# Fitting a minibinder to the helical surface of a UPF0303 protein

A surface that mixes acidic and nonpolar side chains sets a binder two tasks: covering the oily groups, and leaving the charges with either water or a suitable partner. The bacterial UPF0303 protein SAMN04515647_3469 posed this problem to an 83-residue minibinder.

Target sequence: MAKLTDLNDTDLLAELSAHEEDLRFETFSVADAHEVGRRLVALAEKRSLSIAIDITCGDHCLFHMALKGTSPDNAQWILRKRRVVNRFHHSSLFMGATCRLAGQSLEQKYMLPDNQFAAHGGAFPIRLKDGAVIGTVTVSGLPQIEDHALVVEVLQDYLKAS

Starting binder: SKKEEKESRELKKRLLKVLMEVFGSLKDLSLERIDKLMKLPKKDVEAVIKFAEERKSPKIKIDSKEFFKQLESIEKFKFLKEY

Backbone model:
Amino acid sequence: MAKLTDLNDTDLLAELSAHEEDLRFETFSVADAHEVGRRLVALAEKRSLSIAIDITCGDHCLFHMALKGTSPDNAQWILRKRRVVNRFHHSSLFMGATCRLAGQSLEQKYMLPDNQFAAHGGAFPIRLKDGAVIGTVTVSGLPQIEDHALVVEVLQDYLKAS
Amino acid sequence: SKKEEKESRELKKRLLKVLMEVFGSLKDLSLERIDKLMKLPKKDVEAVIKFAEERKSPKIKIDSKEFFKQLESIEKFKFLKEY
Repeated sequence: MAKLTDLNDTDLLAELSAHEEDLRFETFSVADAHEVGRRLVALAEKRSLSIAIDITCGDHCLFHMALKGTSPDNAQWILRKRRVVNRFHHSSLFMGATCRLAGQSLEQKYMLPDNQFAAHGGAFPIRLKDGAVIGTVTVSGLPQIEDHALVVEVLQDYLKAS
Repeated sequence: SKKEEKESRELKKRLLKVLMEVFGSLKDLSLERIDKLMKLPKKDVEAVIKFAEERKSPKIKIDSKEFFKQLESIEKFKFLKEY
């Protein structure tokens, strides 16, 4: 979203922390994954976006779809981004912001190889109300902040805070 | 409320900004400490901002270990301590 792209990294980090606190599930079923995935597809088609989508809990891929205009490279970006979420239990954009604020890459700070981990927006934790991170929702195909924003937009709408 | 959530986010943005100004870098700030700071209630965020503002200098950056050592000596902030 344009709002996130306008933020410096300290403002961005605070917004990302709020997203992770707000966007939590009571439970997360196969049906939830399919509905979130379907909504991402519908939104991408409406906006003519070329994205790949992945929703995976541990070793269990619940939803994966490569839309028109994507390539196998998008699937590799998905893997690299979601590894960050699984390792740190924060969105891949959150970790990117912390790295930029520290002046260090993930490789420099944590000795993690760049070809396996990408601290770039687009992977978001599936977090339960108790704080447990059980999986990831990942999008690849747009500029990194827009990848992240698309996931957050769908999760916000799906969870509808009240 | 949405107003309270917005105010909380703005205060946390100010917190990170003032810590960056005081330290010159957030390099030594662990993820655990960031998480604890981001979960502080509003009045505690205001207190940490005030504590940090009193220590801001245009010429001299303050060691984050010493900053948090002093902050954590205050009873309500002992939980920020790392182990």

All structures and binding outcomes here were computed, and none was measured. Each round mutated the reference, meaning the best design up to that point, and mutations were carried forward only if they improved on it.

## The first helix and the acidic stripe

Round 1 combined Arg9Glu and Met20Trp in the binder's first helix. Arg9 had formed a salt bridge with target Glu15 and rested on Ala18, while Met20 had met target Leu101. The pair was predicted to leave the binder far less able to bind. No reliable bound arrangement emerged. Repulsion from Glu15 or crowding by tryptophan could each have been responsible.

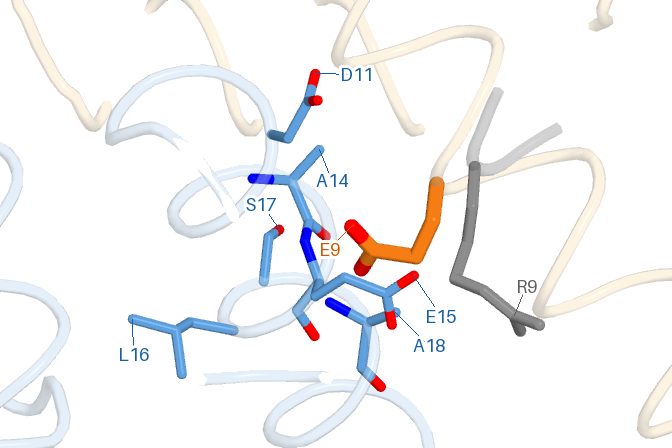
Arg9Glu overlaid on the earlier pose near target Glu15 and Ala18, with the old side chain gray, the new one orange and target residues blue. In every panel, a dashed line is a polar contact in that particular model; the text goes by what most predictions agree on, which may be fewer bonds.

Round 2 introduced Glu5Lys, Ser8Val and Tyr83Asn. Glu5 had sat near the similarly charged target Asp22, whereas the other two had no lasting target contact. With these mutations, modelled binding improved, and the variant became the reference. Lys5 formed a salt bridge with Asp22, while Val8 and Asn83 stayed out of contact. Turning repulsion into attraction was the likeliest explanation, although Glu5Lys was never tested alone.

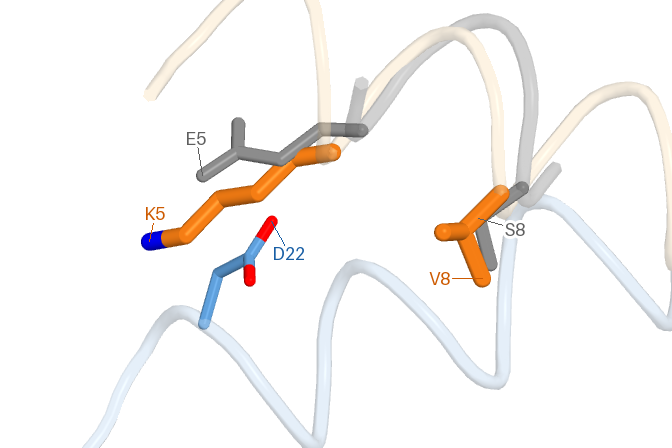
Glu5Lys and Ser8Val, shown with target Asp22.

Round 3 made Leu16Ala, where the first helix had leaned on target Thr10 and Leu13. Predicted affinity stayed about level with the reference, which was retained. Ala16 reached only Thr10, and binder Ile34 also lost its packing against Leu13. Neighbours may have compensated: binder Met20 settled against target Thr10 and Leu101, and binder Ser25 hydrogen-bonded to the backbone of target Ala102.

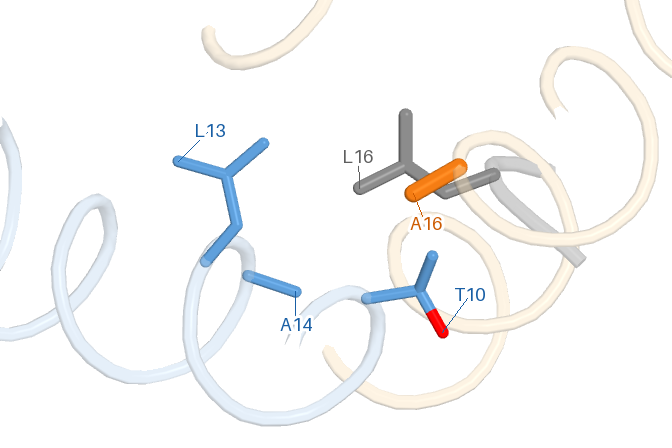
Leu16Ala beside target Thr10, Leu13 and Ala14.

## The fourth helix and the loop after the first

Round 4 tested Ser64Ala in the fourth helix, where serine had made no persistent target contact. With it included, the binder was expected to outbind the reference, and the mutation was kept. Ala64 also stayed clear of the target, but binder Leu16 gained contact with target Ala14, and loop residues Leu26 and Lys27 made backbone hydrogen bonds to target Leu101 and Lys109, respectively. Alanine favors helices and may have steadied the fold, an indirect effect at most.

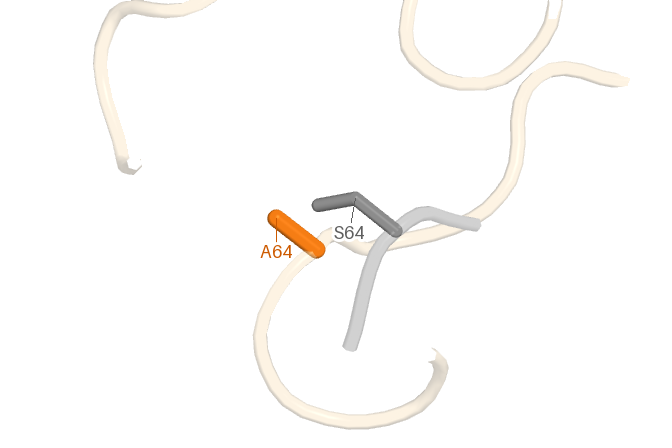
Ser64Ala, with no target residue near enough to draw.

Round 5 paired Arg9Lys with Lys17Leu in the first helix. Arg9 had bridged to target Glu15, and Lys17 had grazed target Thr10. The calculation estimated that the pair greatly diminished binding. Lys9 kept the salt bridge and touched target Ala18, while Leu17 had no stable partner. The contacts gained in the previous round disappeared, suggesting that preserving the charge pair was not enough to preserve the fit.

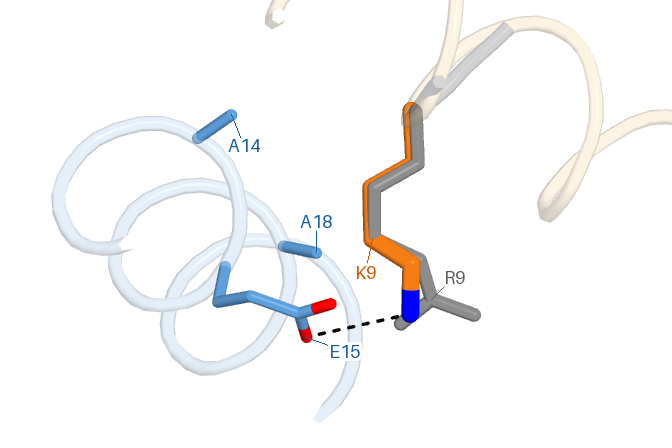
Arg9Lys beside target Ala14, Glu15 and Ala18.

Round 6 brought together Met20Ile, Leu26Arg and Lys78Glu. Met20 had brushed target Thr10 and Leu101, Leu26 had held Leu101 through packing and a backbone hydrogen bond, and Lys78 had lacked a target partner. The variant was predicted to be much less able to bind, and its placement was uncertain. Putting arginine's charge against nonpolar Leu101 was one plausible cause, inseparable here from the other changes.

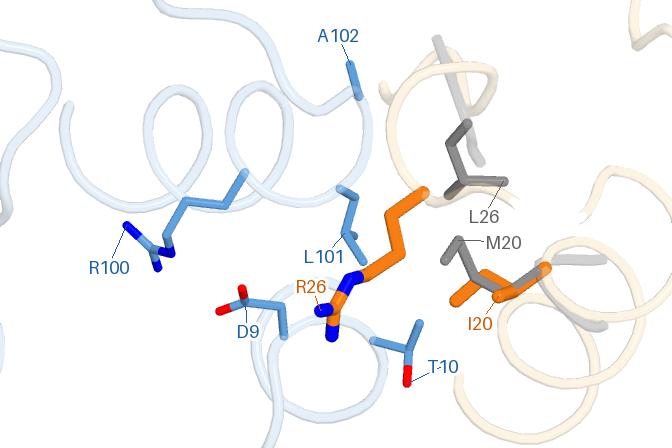
Leu26Arg and Met20Ile overlaid on the earlier pose near target Thr10, Leu101 and Ala102.

## The acidic stripe and the aromatic patch

Round 7 combined Lys13His and Ile34Leu. Lys13 had lain across target Asp11, Ala14 and Glu15, forming a salt bridge with the last. Ile34, in the second helix, had skimmed target Leu13, Phe94 and Thr98. When both mutations were introduced, computed binding was essentially unchanged, and neither was kept. His13 hydrogen-bonded to both acids without a salt bridge, and Leu34 pressed against Phe94. Either both changes were neutral or their effects cancelled.

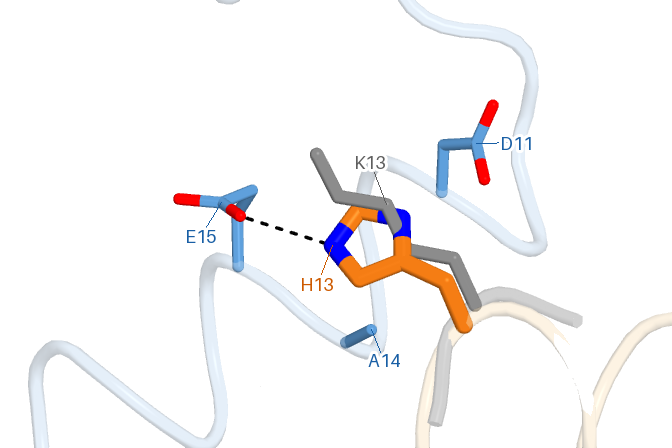
Lys13His facing target Asp11, Ala14 and Glu15.

Round 8 introduced Lys17Leu, Leu26Met and Leu31Lys. Lys17 had lightly met target Thr10, Leu26 had held target Leu101, and Leu31 in the second helix had covered target Phe88 and Met95. Predicted affinity sank far below that of the reference, with no dependable model of the complex. Burying lysine in a hydrophobic patch would be costly, though the other mutations may have contributed.

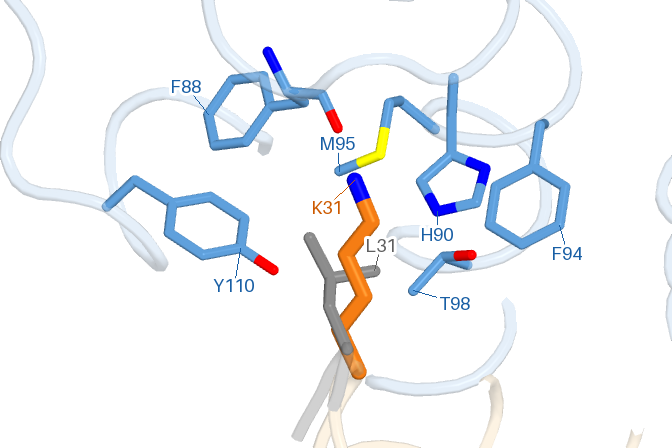
Leu31Lys overlaid on the earlier pose among target Phe88, His90, Phe94 and Met95.

Round 9 tested Lys13His alone, replacing the lysine that had bridged to target Glu15. Carrying it, the binder was expected to underperform the reference by a wide margin. His13 again hydrogen-bonded to target Asp11 and Glu15, and binder Arg9 gained a salt bridge to target Asp22 while losing its packing against Glu15. Shorter, mostly neutral histidine apparently substituted poorly for lysine. Comparison with round 7 implied that Ile34Leu had offset this loss.

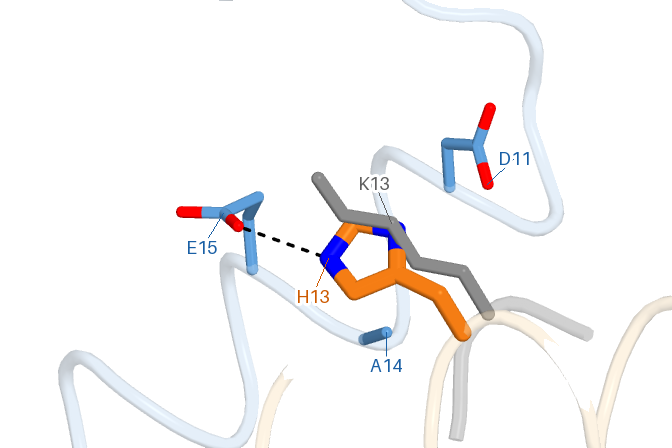
Lys13His with target Asp11, Ala14 and Glu15.

Round 10 made Arg9Tyr, replacing the other salt-bridge partner of target Glu15. The model estimated that this diminished binding. Tyr9 lay against target Ala14 and Glu15 and hydrogen-bonded to the acid, but binder Lys13 lost its own bridge there as well. A neutral hydrogen bond probably could not repay the lost charge pairing.

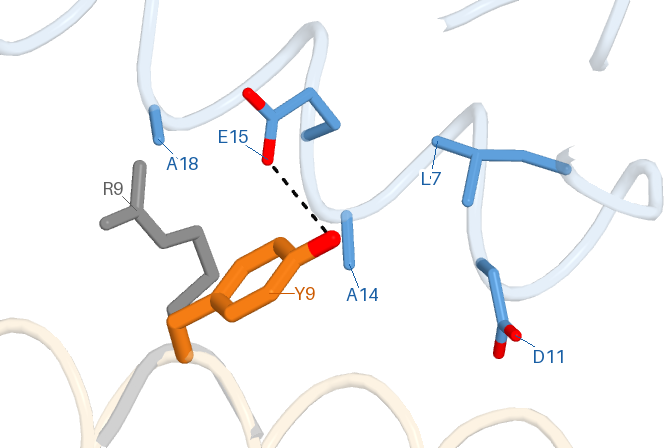
Arg9Tyr near target Asp11, Ala14, Glu15 and Ala18.

## The first helix and the loop beside target Lys109

Round 11 paired Lys13Arg with Lys27Glu. Lys13 had bridged to target Glu15, while Lys27 had touched target Ala102 and made a backbone hydrogen bond to target Lys109. The pair was predicted to leave the binder far less able to bind. No trustworthy arrangement was found. Glu27 brought negative charge toward an already acidic protein, but arginine's larger head group might also have fitted poorly.

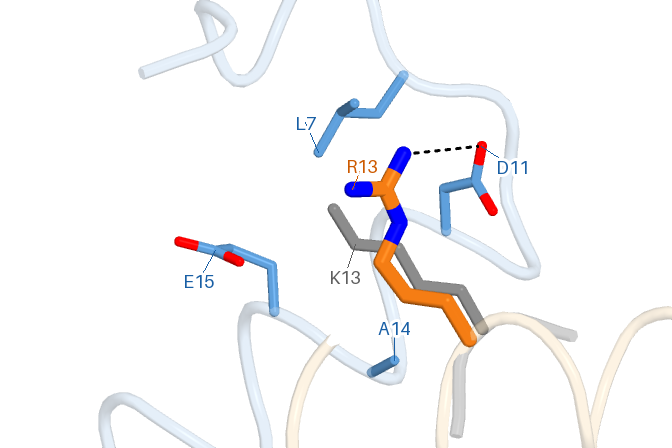
Lys13Arg near target Leu7, Asp11, Ala14 and Glu15.

Round 12 combined Leu16Val, Lys17Asn and Lys27Asp. Leu16 had covered target Thr10, Leu13 and Ala14, Lys17 had grazed Thr10, and Lys27 had engaged target Ala102 and Lys109. With these introduced, modelled binding weakened sharply, and the binder's position was unresolved. An acid at position 27 was again a suspect, although valine and asparagine, both poor helix formers, could have loosened the first helix.

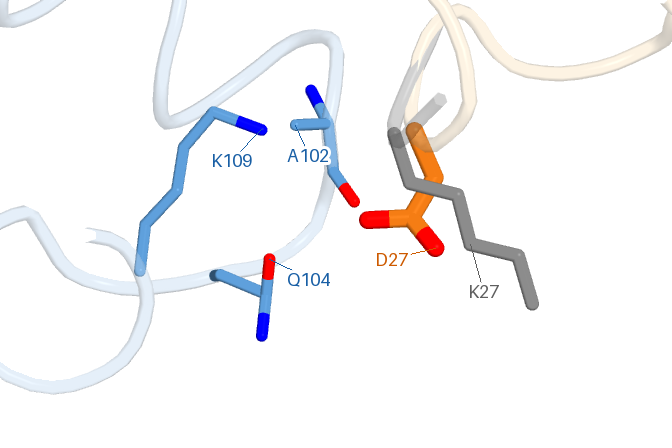
Lys27Asp beside target Ala102, Gln104 and Lys109.

## The second helix and its surroundings

Round 13 tested Leu31Trp, where leucine had sat against target Phe88 and Met95. Computed affinity fell far below that of the reference. Tryptophan kept those partners, reached target His90 and Thr98, and hydrogen-bonded to target Tyr110. However, binder Leu16 lost target Leu13 and Ala14, and binder Leu26 lost its backbone bond to target Leu101. The large ring seemed to gain local contacts by levering other parts of the interface apart.

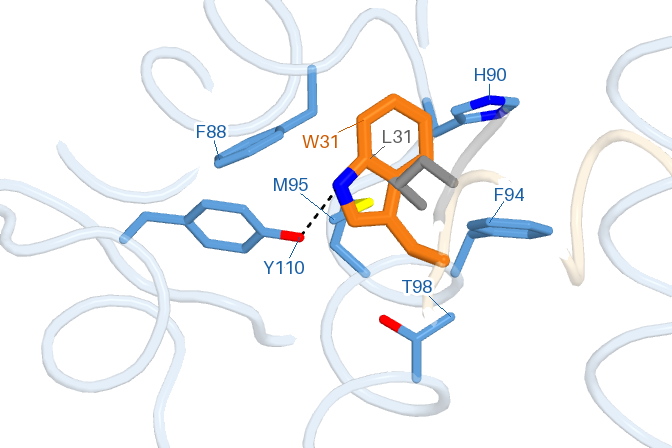
Leu31Trp among target Phe88, His90, Met95, Thr98 and Tyr110.

Round 14 introduced Lys5Arg, Met20Lys and Leu29Lys. Lys5 had paired with target Asp22, Met20 had brushed target Thr10 and Leu101, and loop residue Leu29 had just reached target Lys109. With all three included, the binder was expected to trail the reference badly. It could not be placed reliably. Arg5 conserved the charge, so suspicion fell more on the new lysines, one near nonpolar Leu101 and one near positive Lys109.

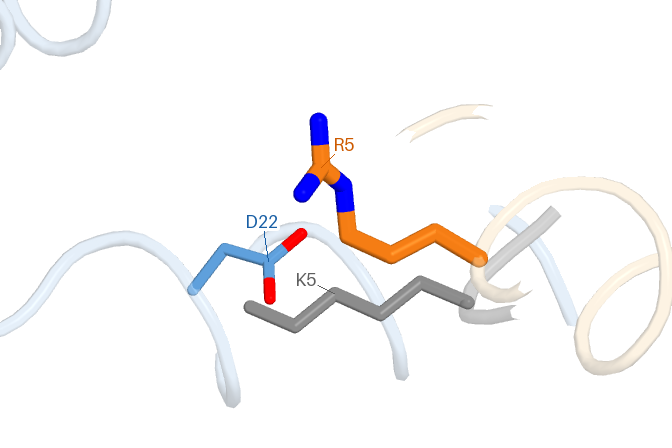
Lys5Arg overlaid on the earlier pose beside target Asp22.

Round 15 combined Ser25Gly, Leu31Ile and Asp35Lys. Ser25 had skirted target Leu101 and Ala102, Leu31 had covered target Phe88 and Met95, and Asp35 had hydrogen-bonded to target His90. The calculation estimated a large loss of binding and gave no settled complex. A floppier loop, altered branching at position 31 or loss of the histidine's partner could each have mattered.

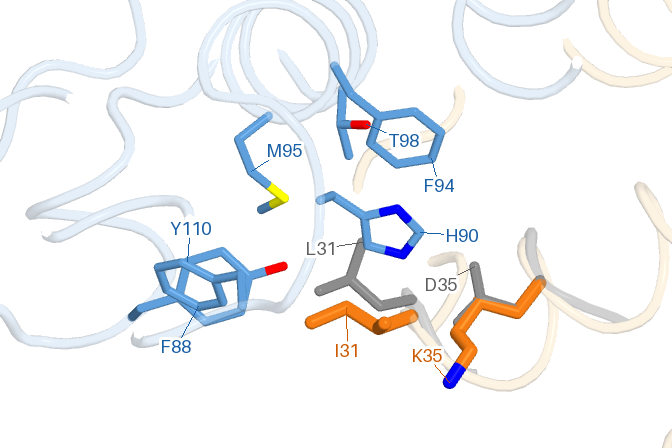
Leu31Ile and Asp35Lys overlaid on the earlier pose near target Phe88, His90 and Met95.

## Across the two contact helices

Round 16 made Arg9Asn, Lys13Glu and Lys27Trp. Arg9 and Lys13 had both bridged to target Glu15, and Lys27 had met target Ala102 and Lys109. The variant was predicted to be far less able to bind, with no credible bound geometry. Removing both positive charges and adding an acid probably opposed the acidic stripe, while tryptophan's share remained unknown.

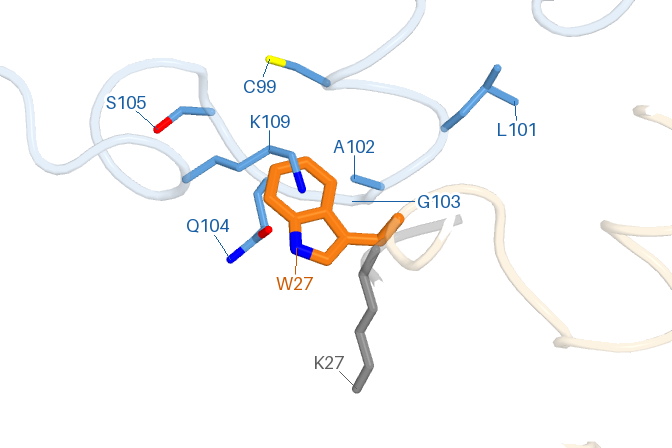
Lys27Trp overlaid on the earlier pose near target Ala102, Gln104 and Lys109.

Round 17 paired Met20Val with Ile34Leu. Both old residues had made only glancing contacts, Met20 with target Thr10 and Leu101, and Ile34 with target Leu13, Phe94 and Thr98. When the pair was introduced, predicted binding improved, and the variant became the reference. Val20 remained peripheral, Leu34 nestled against Leu13 and Phe94, and binder Lys17 closed onto Thr10. Leucine's shape probably suited this patch better, as rounds 7 and 9 had suggested, though valine may also have helped.

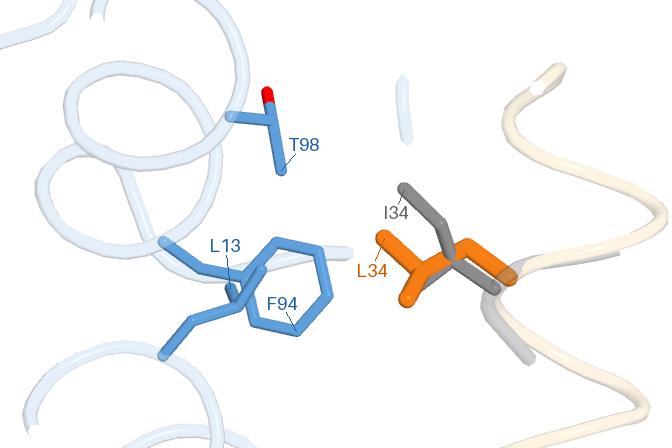
Ile34Leu beside target Leu13, Phe94 and Thr98.

Round 18 applied Lys13His to this new reference, where Lys13 had still spanned target Asp11, Ala14 and Glu15. With histidine included, the binder was expected to underperform the reference, and the mutation was dropped. Hydrogen bonds to both acids again replaced the salt bridge to Glu15, supporting the inference that this position benefited from lysine's charge.

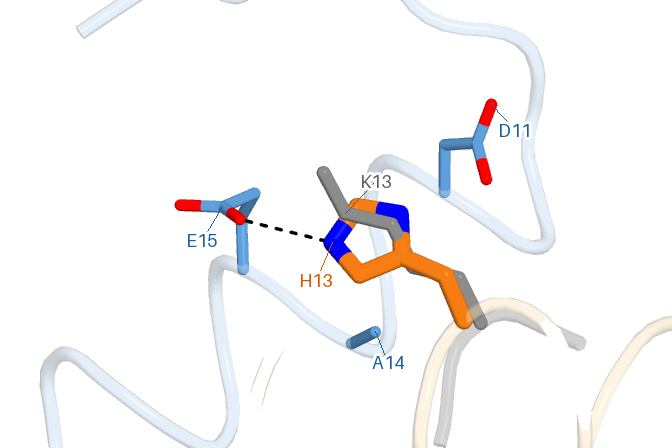
Lys13His alongside target Asp11, Ala14 and Glu15.

## The whole interface

The best design came from round 17 and carried Glu5Lys, Ser8Val, Met20Val, Ile34Leu, Ser64Ala and Tyr83Asn. It was predicted to bind far better than the starting binder, with a confidently modelled interface.

Final binder: SKKEKKEVRELKKRLLKVLVEVFGSLKDLSLERLDKLMKLPKKDVEAVIKFAEERKSPKIKIDAKEFFKQLESIEKFKFLKEN

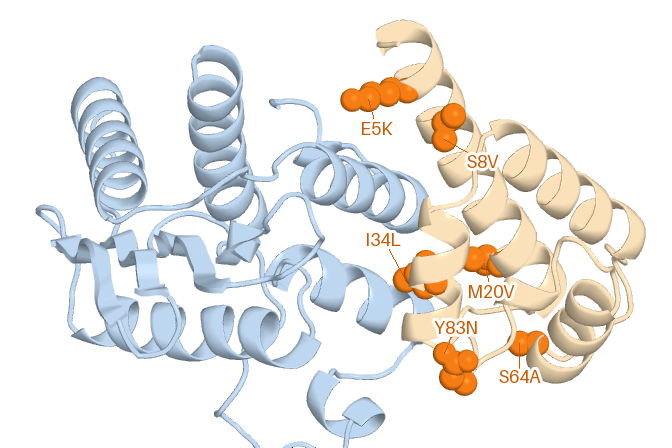
The final complex, with the target pale blue, the binder pale orange and side chains that differ from the start as orange spheres.

The predictions favored a positive face on the binder's first helix: Lys5 opposite target Asp22, Arg9 and Lys13 at target Glu15, and Lys17 at target Asp11. Neutral hydrogen bonders at positions 9 and 13 were poorer substitutes.

For the nonpolar surface, they favored medium-sized aliphatic side chains: Leu26 on target Leu101, Leu31 on target Phe88 and Met95, and Leu34 on target Leu13 and Phe94. Binder position 16 tolerated alanine, and position 20 accepted valine alongside Leu34. The favored design also kept the backbone hydrogen bonds of Leu26 and Lys27, the link from Asp35 to target His90, and alanine at position 64, away from the interface.

The clearest things to avoid were tyrosine at binder position 9, histidine at 13 and tryptophan at 31. On the weaker evidence of combined mutations, the predictions also disfavored acids at 9, 13 and 27, and positive charges at the nonpolar positions 20, 26, 29 and 31.